A stretch of protein backbone with unpaired hydrogen-bonding groups poses an awkward chemical problem. A partner has to replace the water around those groups while also accommodating the charged and greasy side chains beside them. The target here was HypA from Acetobacterium, a nickel metallochaperone involved in hydrogenase maturation, and the binder was an 84-residue minibinder.

The target sequence was: MGRQFMARCNQCQTEFEVREGGGLDFYLLHCDTCGEEKVIRQEEVLEKIKKQDPAFSFNEKVEAIAGRCHDGHYRIKAKARCPNCQSDDYSAVTDANGEIRMTFYD

The starting design was: HRRVRRALRAADRALRRYERDPLRGRYRRLIFRDGNVRVYFVVDYIPGRLKGGIQIVAPGMVVDIFLSRRESILRFAREVLRRL

The predicted pose of the binder on its target:
């Protein structure tokens, strides 16, 4: 089960949308340096996983299939990052009524 | 606990109606209110698709629930409502 919310970077105050976690039929990865998202469909993983080194964990196999980001590597456990300063230190944004909005999907 | 049951009945009715007659655009309708808790039936875009779901609004929080199965939506809504 994944979640989506608006966040504010605690370092530079940039507001950006954050997604955390994949769904029933896809994996969500983030680049470990710049935070770029990559979605890999379960079908693609199933096709490609048998070509991976059998000594790798499942997550390592998925990350190998995801490949490299321009600035780093896509990781399942990497957090989103601020698009302005690349900090992973952010907080959920309250709306105009002082409420935190959280959206859940799968 | 009575509030939770009534809210879940309203949510179940709205979700079943949506399953029979899916809306084709964004939509929001209040389906239950008790004190400072409001529950809406919503249709909105989630990653890759338009989906019907349940929104729960209470002081300090708004939770949107767009899980694929109706039973999963109701179970999640129950947990949210029980904590209010």
């Amino acid at each position: 089960m994944g979640r989506q919310f608006m966040a504010r970077c605690n370092q530079c105050q940039t507001e950006f949308e954050v997604r955390e976690g994949g769904g029933l039929d896809f994996y969500l990865l983030h680049c470990d340096t710049c935070g770029e998202e990559k979605v890999i469909r379960q079908e693609e993983v199933l096709e490609k996983i048998k070509k991976q080194d059998p000594a790798f964990s499942f997550n390592e196999k998925v990350e190998a299939i995801a490949g490299r980001c321009h600035d780093g590597h896509y990781r399942i456990k990497a957090k989103a990052r601020c698009p302005n300063c690349q900090s992973d230190d952010y907080s959920a944004v309250t709306d105009a009524n002082g409420e935190i909005r959280m959206t859940f999907y799968d | 606990h009575r509030r939770v049951r009534r809210a879940l009945r309203a949510a179940d009715r709205a979700l079943r109606r949506y399953e029979r007659d899916p809306l084709r655009g964004r939509y929001r309708r209040l389906i239950f209110r008790d004190g400072n808790v409001r529950v809406y039936f919503v249709v909105d875009y989630i990653p890759g698709r338009l989906k019907g779901g349940i929104q729960i609004v209470a002081p300090g929080m708004v939770v949107d629930i767009f899980l694929s199965r109706r039973e999963s939506i109701l179970r999640f809504a129950r947990e949210v409502l029980r904590r209010l």

All structures and outcomes here were computed predictions, with no experimental check.

In the starting model, the binder's fourth strand and adjoining loops ran alongside the target's C-terminal segment, from Glu99 to Asp106. Each candidate was made by mutating the best design so far.

The first candidate carried glycine in place of Val63, tyrosine in place of Phe66 and isoleucine in place of Leu67. Of the two designs, the starting one was predicted to be the better binder by far. Val63 had rested against the target's Phe104, Phe66 against its Thr103, and Leu67 against its Met1, Tyr105 and Asp106. The candidate could not be placed reliably on the target. Glycine removes packing surface and loosens a strand, but its share of the damage could not be separated out.

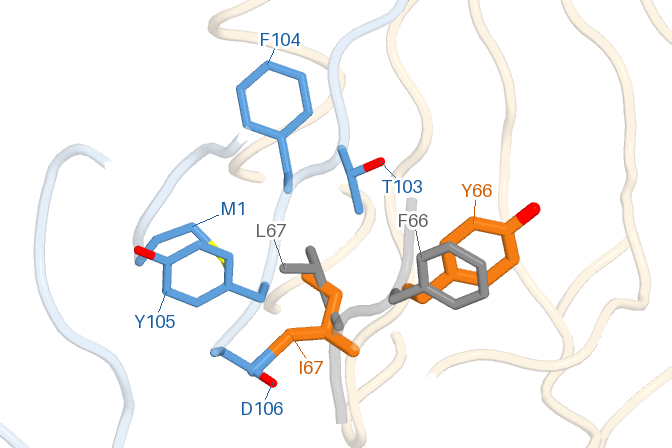
Tyrosine in place of Phe66 and isoleucine in place of Leu67, with old side chains gray, new ones orange, and target Met1 and Thr103 to Asp106 blue. These views use one predicted model apiece and draw its polar contacts as dashes; the text goes by what most predictions agree on, which may be fewer bonds.

When glutamate in place of Gln55, asparagine in place of Ala58 and isoleucine in place of Val63 were introduced, predicted binding declined. Gln55 and Ala58 had only grazed the target's Arg101 and Glu99, respectively, whereas Val63 had sat against its Phe104. With no dependable model of the new complex, the loss could not be traced to one mutation.

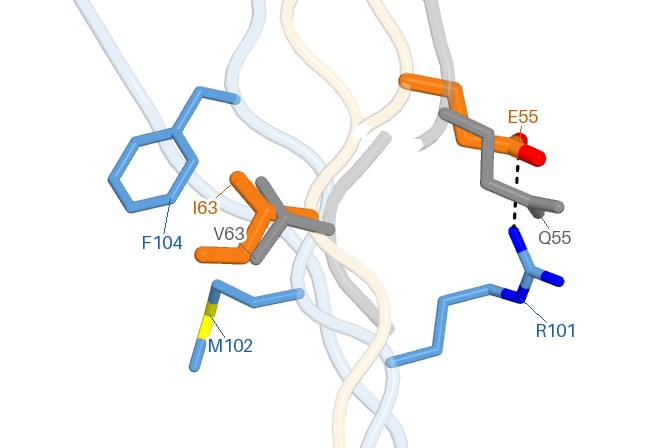
Isoleucine in place of Val63 and glutamate in place of Gln55, with target Arg101, Met102 and Phe104.

Threonine in place of Asp44, leucine in place of Phe66 and serine in place of Leu67 together kept predicted binding about steady. Thr44 lost the aspartate's marginal contact with the target's Arg101. Leu66 still lay against the target's Thr103 and made backbone hydrogen bonds to its Phe104 and now its Asp106, while Ser67 traded the leucine's packing for a hydrogen bond to that same aspartate.

Elsewhere, binder Arg49 gained a salt bridge to target Asp25 and binder Arg69 reached target Leu24, but binder Pro47 left target Tyr105 and binder Ser68 lost its hydrogen bonds to target Asp106. Gains and losses apparently cancelled, and the mutations were not kept.

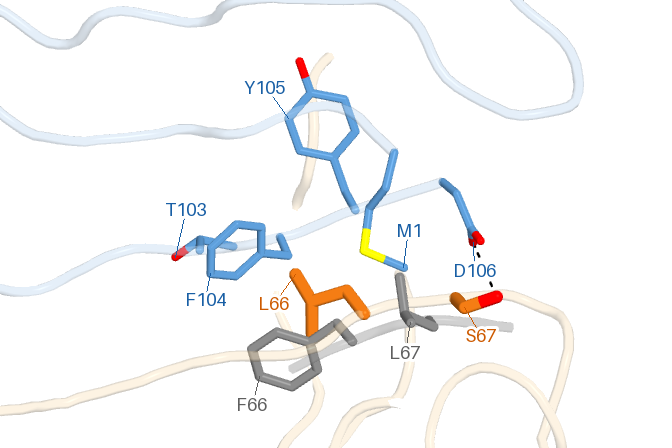
Leucine in place of Phe66 and serine in place of Leu67, with target Met1 and Thr103 to Asp106.

The next candidate had serine in place of Asp64, tryptophan in place of Phe66 and glutamate in place of Leu67. Between it and the starting design, the prediction strongly favored the start. Asp64 had formed a salt bridge with the target's Arg101 and a hydrogen bond with its Thr103. Serine removed that charge, tryptophan added bulk, and glutamate put an acid where leucine had touched the target's Asp106. No reliable pose emerged to show which mattered.

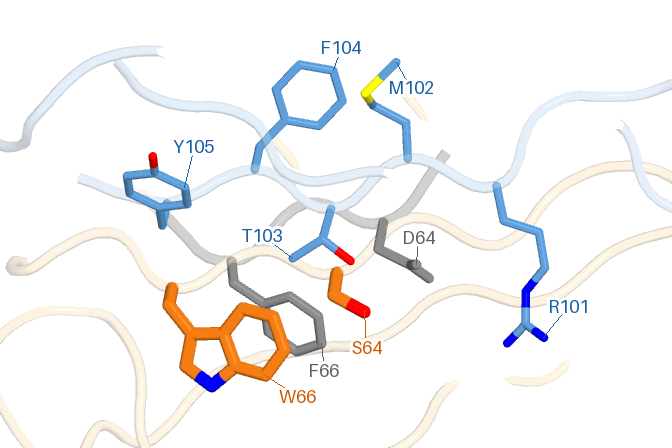
Serine in place of Asp64 and tryptophan in place of Phe66, with target Arg101 to Tyr105.

With tyrosine in place of Phe66 as the only mutation, modelled binding fell sharply. Phenylalanine had leaned on the target's Thr103 while its backbone paired with the target's Phe104, and one added hydroxyl left the binder without a convincing position. Perhaps the hydroxyl lacked room or a hydrogen-bonding partner. This mutation could by itself have accounted for the first candidate's loss.

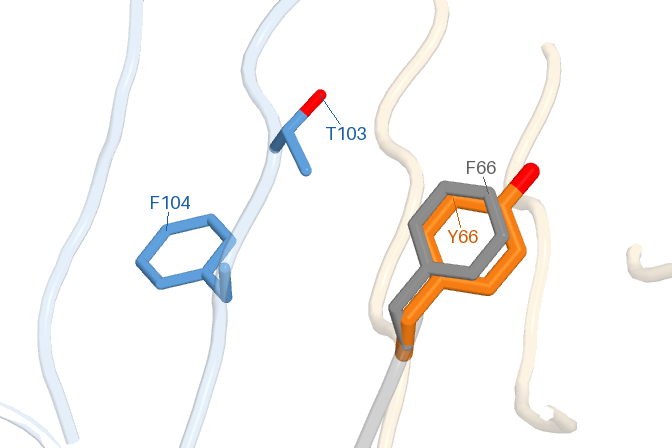
Tyrosine in place of Phe66, with target Thr103 and Phe104.

Tyrosine in place of Arg49, isoleucine in place of Gly60 and isoleucine in place of Val62 greatly lowered predicted binding. Arg49 had only brushed the target's Asp106, but the backbones of Gly60 and Val62 had both bonded to its Ile100. Loop glycines often adopt angles that a branched residue resists, which made Ile60 a plausible culprit, although it was not tested alone and the new complex was too uncertain to read.

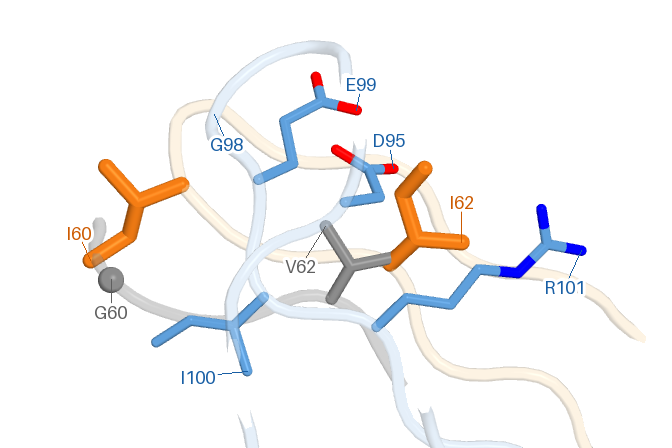
Isoleucine in place of both Val62 and Gly60, with target Asp95 and Gly98 to Arg101.

Another candidate had glutamate in place of Asp64. Of the pair, the starting design was expected to bind better. Aspartate had reached the target's Arg101 and Thr103 while its backbone paired with the target's Met102 and Phe104. Glutamate kept the charge yet gave no trustworthy pose, suggesting that the extra methylene fitted poorly here.

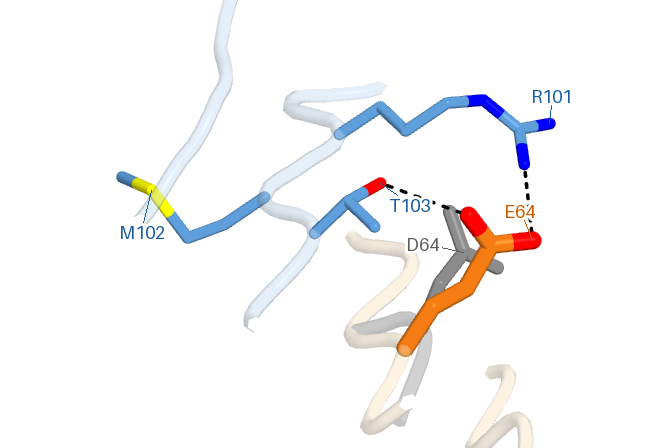
Glutamate in place of Asp64, with target Arg101, Met102 and Thr103.

When glutamine was put in place of Phe76, in the binder's second helix, computed binding weakened. Glutamine still touched the target's Met1 and Phe104, and binder Leu67 now met that phenylalanine too. However, binder Pro47 lost target Tyr105, and binder Asp64 lost its hydrogen bond to target Thr103. A polar amide was probably a poor cover for these greasy target side chains, even though it reached them.

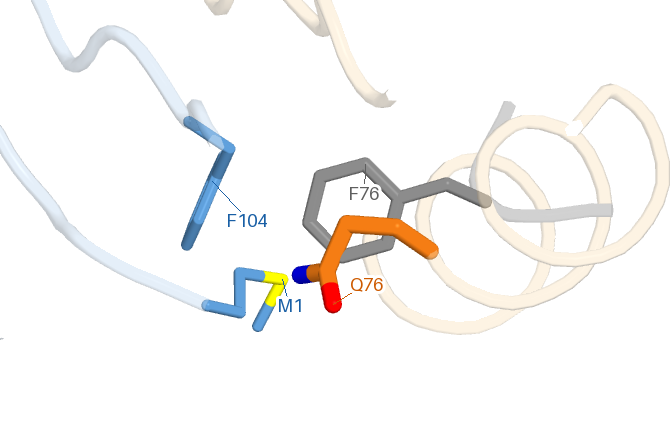
Glutamine in place of Phe76, with target Met1 and Phe104.

Valine in place of Ile46 lowered predicted binding severely. Isoleucine, on the binder's second strand, had pressed against the target's Tyr105, and with valine no bound arrangement could be trusted. The two differ by a single carbon, so packing against that ring may have depended on the isoleucine's full reach.

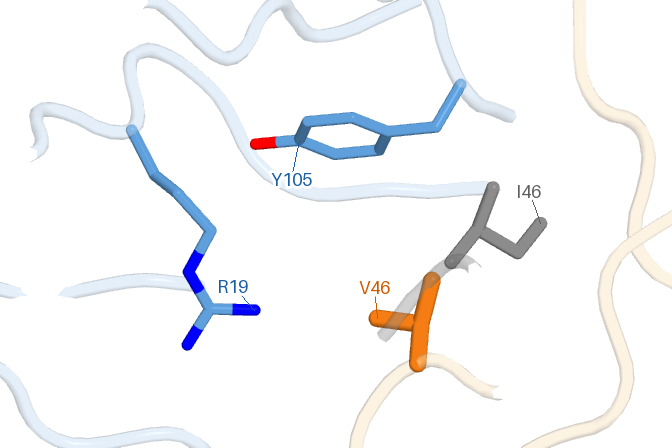
Valine in place of Ile46, with target Arg19 and Tyr105.

Glutamate in place of both Val62 and Val63 came with valine in place of Leu67. Of this candidate and the starting design, the latter was much the better predicted binder. Val62 had lain against the target's Glu99 and Arg101, and Val63 against its Phe104, while Leu67 had covered its two termini. Acids beside another acid and an aromatic ring would likely be costly, but without a credible pose the blame could not be divided.

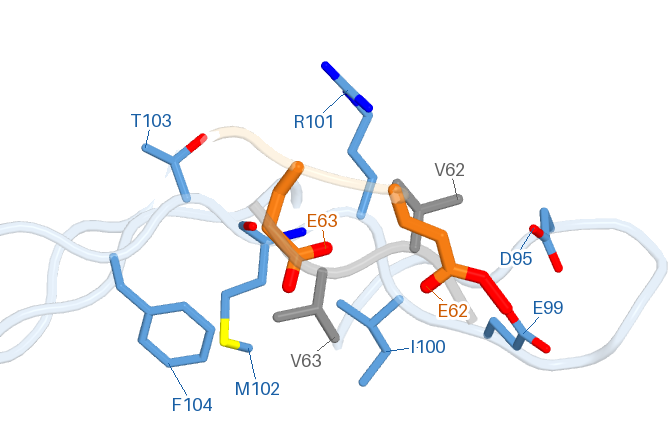
Glutamate in place of both Val62 and Val63, with target Asp95 and Glu99 to Phe104.

With tryptophan in place of Asp44, predicted binding held about steady. Aspartate had only skimmed the target's Arg101, and tryptophan found no lasting contact. The large ring presumably had nothing to bury itself against, and the starting design remained the best so far.

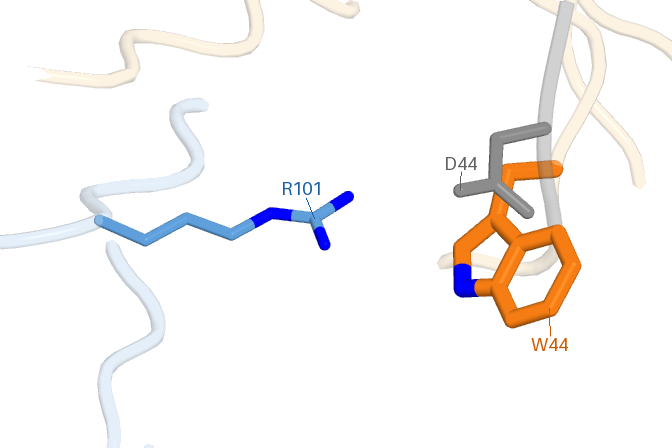
Tryptophan in place of Asp44, with target Arg101.

Proline in place of Met61 cut modelled binding drastically. Methionine had made only glancing contact with the target's Glu99 and Ile100, yet the proline candidate had no well-defined place on the target. Its neighbors in the binder, Gly60 and Val62, had both bonded to the target's backbone. Proline lacks an amide hydrogen and constrains the chain, so it probably distorted the strand that presented them.

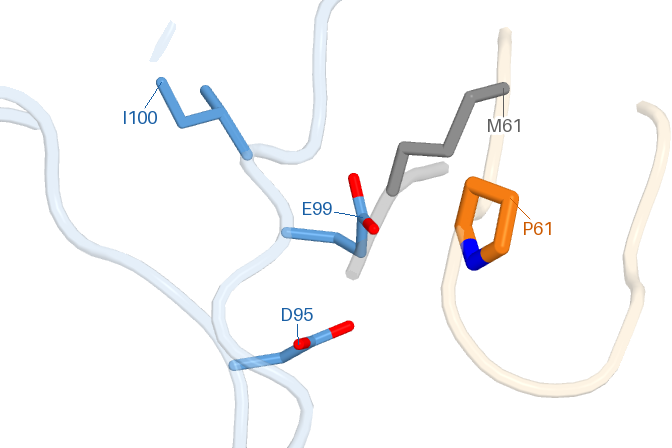
Proline in place of Met61, with target Asp95, Glu99 and Ile100.

The next candidate combined asparagine in place of Asp21, serine in place of Asp64 and methionine in place of Phe76. Between it and the starting design, the better predicted binder was the candidate. Position 21 had no persistent target contact before or after. Ser64 gave up the salt bridge to the target's Arg101 and the hydrogen bond to its Thr103, but still touched that threonine and kept the backbone pairing with target Met102 and Phe104. Met76 covered the target's Met1 and Phe104, as phenylalanine had, with a flexible side chain that was still nonpolar.

Binder Arg49 gained a salt bridge to target Asp25, binder Lys51 bonded to the backbone of target Asp106, and binder Pro47 left target Tyr105. No single mutation could be credited, but the Arg101 salt bridge was evidently dispensable in this setting. All three were carried forward into the new best design so far.

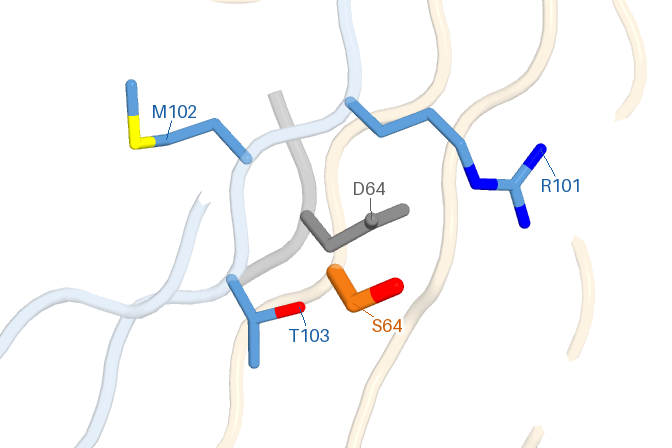
Serine in place of Asp64, with target Arg101, Met102 and Thr103.

When phenylalanine was introduced in place of Pro47 in that design, predicted binding improved. Proline had by then been resting on the target's Arg19, Phe26 and Val39. Phenylalanine kept those partners, extended to the target's Leu28 and Tyr105, and made a backbone hydrogen bond to its Arg41. The ring likely filled this largely hydrophobic patch more completely, and removing proline may have freed the loop's backbone. That seemed to outweigh losing the bond from binder Lys51 to target Asp106 and the contact of binder Val62 with target Glu99. This candidate became the best design so far.

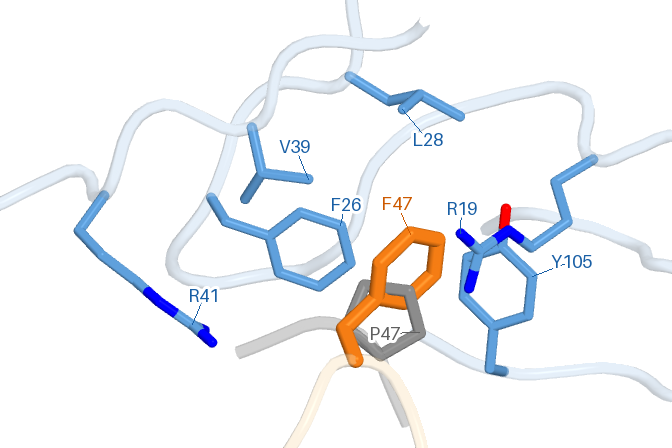
Phenylalanine in place of Pro47, with target Arg19, Phe26, Leu28, Val39, Arg41 and Tyr105.

Isoleucine in place of Phe47, isoleucine in place of Val62 and glycine in place of Phe66 lowered expected binding. Ile47 held most of the ring's contacts but fell short of the target's Leu28. Gly66 kept its backbone bond to the target's Phe104 but had no side chain to lay on target Thr103. Ile62 preserved the strand pairing and added contact with target Glu99, and binder Lys51 regained its bond to target Asp106. Lost packing at binder position 47, 66 or both was the likeliest explanation, and none of the mutations was retained.

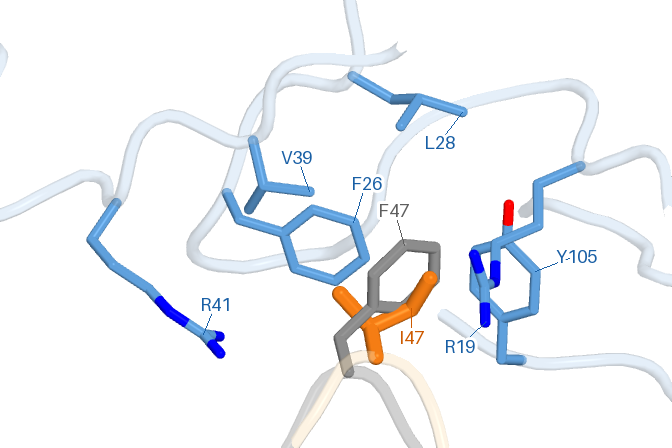
Isoleucine in place of Phe47, with target Arg19, Phe26, Leu28, Val39, Arg41 and Tyr105.

Another candidate carried valine in place of Ala77. Neither it nor the best design so far was clearly the better predicted binder. Both alanine and valine lacked a consistent target contact at this helix position. Binder Val62 touched target Glu99 again, without evident benefit, and the alanine stayed.

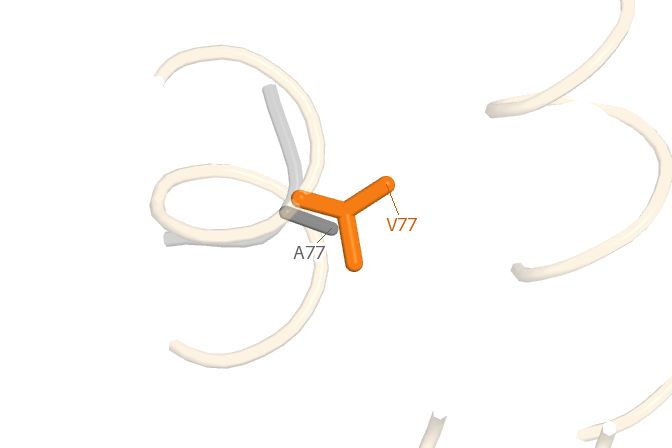
Valine in place of Ala77, with no target residue near enough to be drawn.

When arginine was put in place of Glu71, computed binding stayed about the same. Neither side chain engaged the target steadily, which probably explained why reversing the charge mattered so little. The contact between binder Val62 and target Glu99 reappeared here too, and the mutation was not kept.

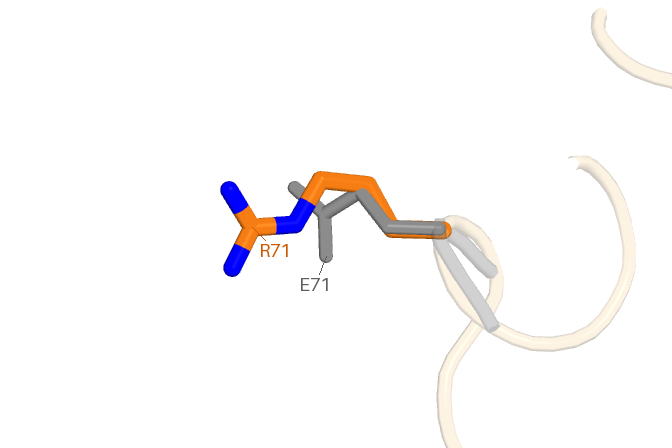
Arginine in place of Glu71, with no target residue near enough to be drawn.

The best design overall had asparagine in place of Asp21, phenylalanine in place of Pro47, serine in place of Asp64 and methionine in place of Phe76. It was predicted to bind far better than the start, with a confidently modelled interface.

Its sequence was: HRRVRRALRAADRALRRYERNPLRGRYRRLIFRDGNVRVYFVVDYIFGRLKGGIQIVAPGMVVSIFLSRRESILRMAREVLRRL

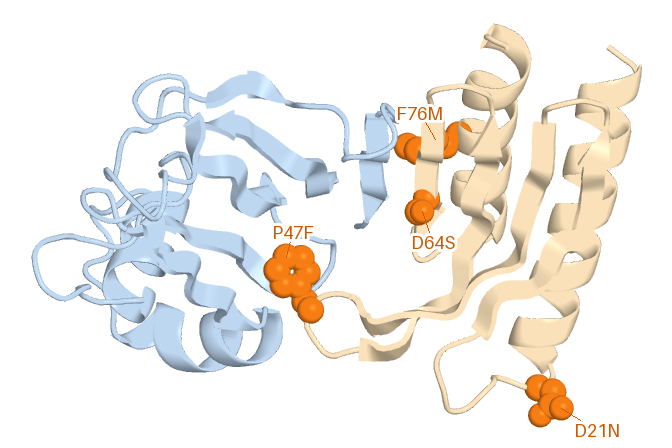
The whole final complex, with the target pale blue, the binder pale orange and the side chains that differ from the start as orange spheres.

The predictions favored a binder that paired its backbone with the target's Ile100, Met102 and Phe104, using its own Gly60, Val62, Ser64 and Phe66. Along that strand they favored valine at 63 against target Phe104, a short side chain at 64, and a nonpolar one at 66 against target Thr103, either phenylalanine or, in one combination, leucine. Around the strand they favored hydrophobic cover: isoleucine at 46 on target Tyr105, phenylalanine at 47 across target Phe26, Leu28 and Val39, and methionine or phenylalanine at 76 over target Met1 and Phe104. At the edges, binder Leu67 packed against the target's termini, while binder Arg49 and Ser68 supplied polar partners for target Asp25 and Asp106, respectively.

In the binder, the predictions argued against proline at 61, shortening Ile46, lengthening the acid at 64, adding a hydroxyl to Phe66 and placing a polar amide at 76. Glycine or extra acids in the pairing strand, and a branched residue at 60, also looked unfavorable, though only in combination with other mutations. Changes at binder positions 44, 71 and 77, which had little or no contact with the target, offered no predicted gain.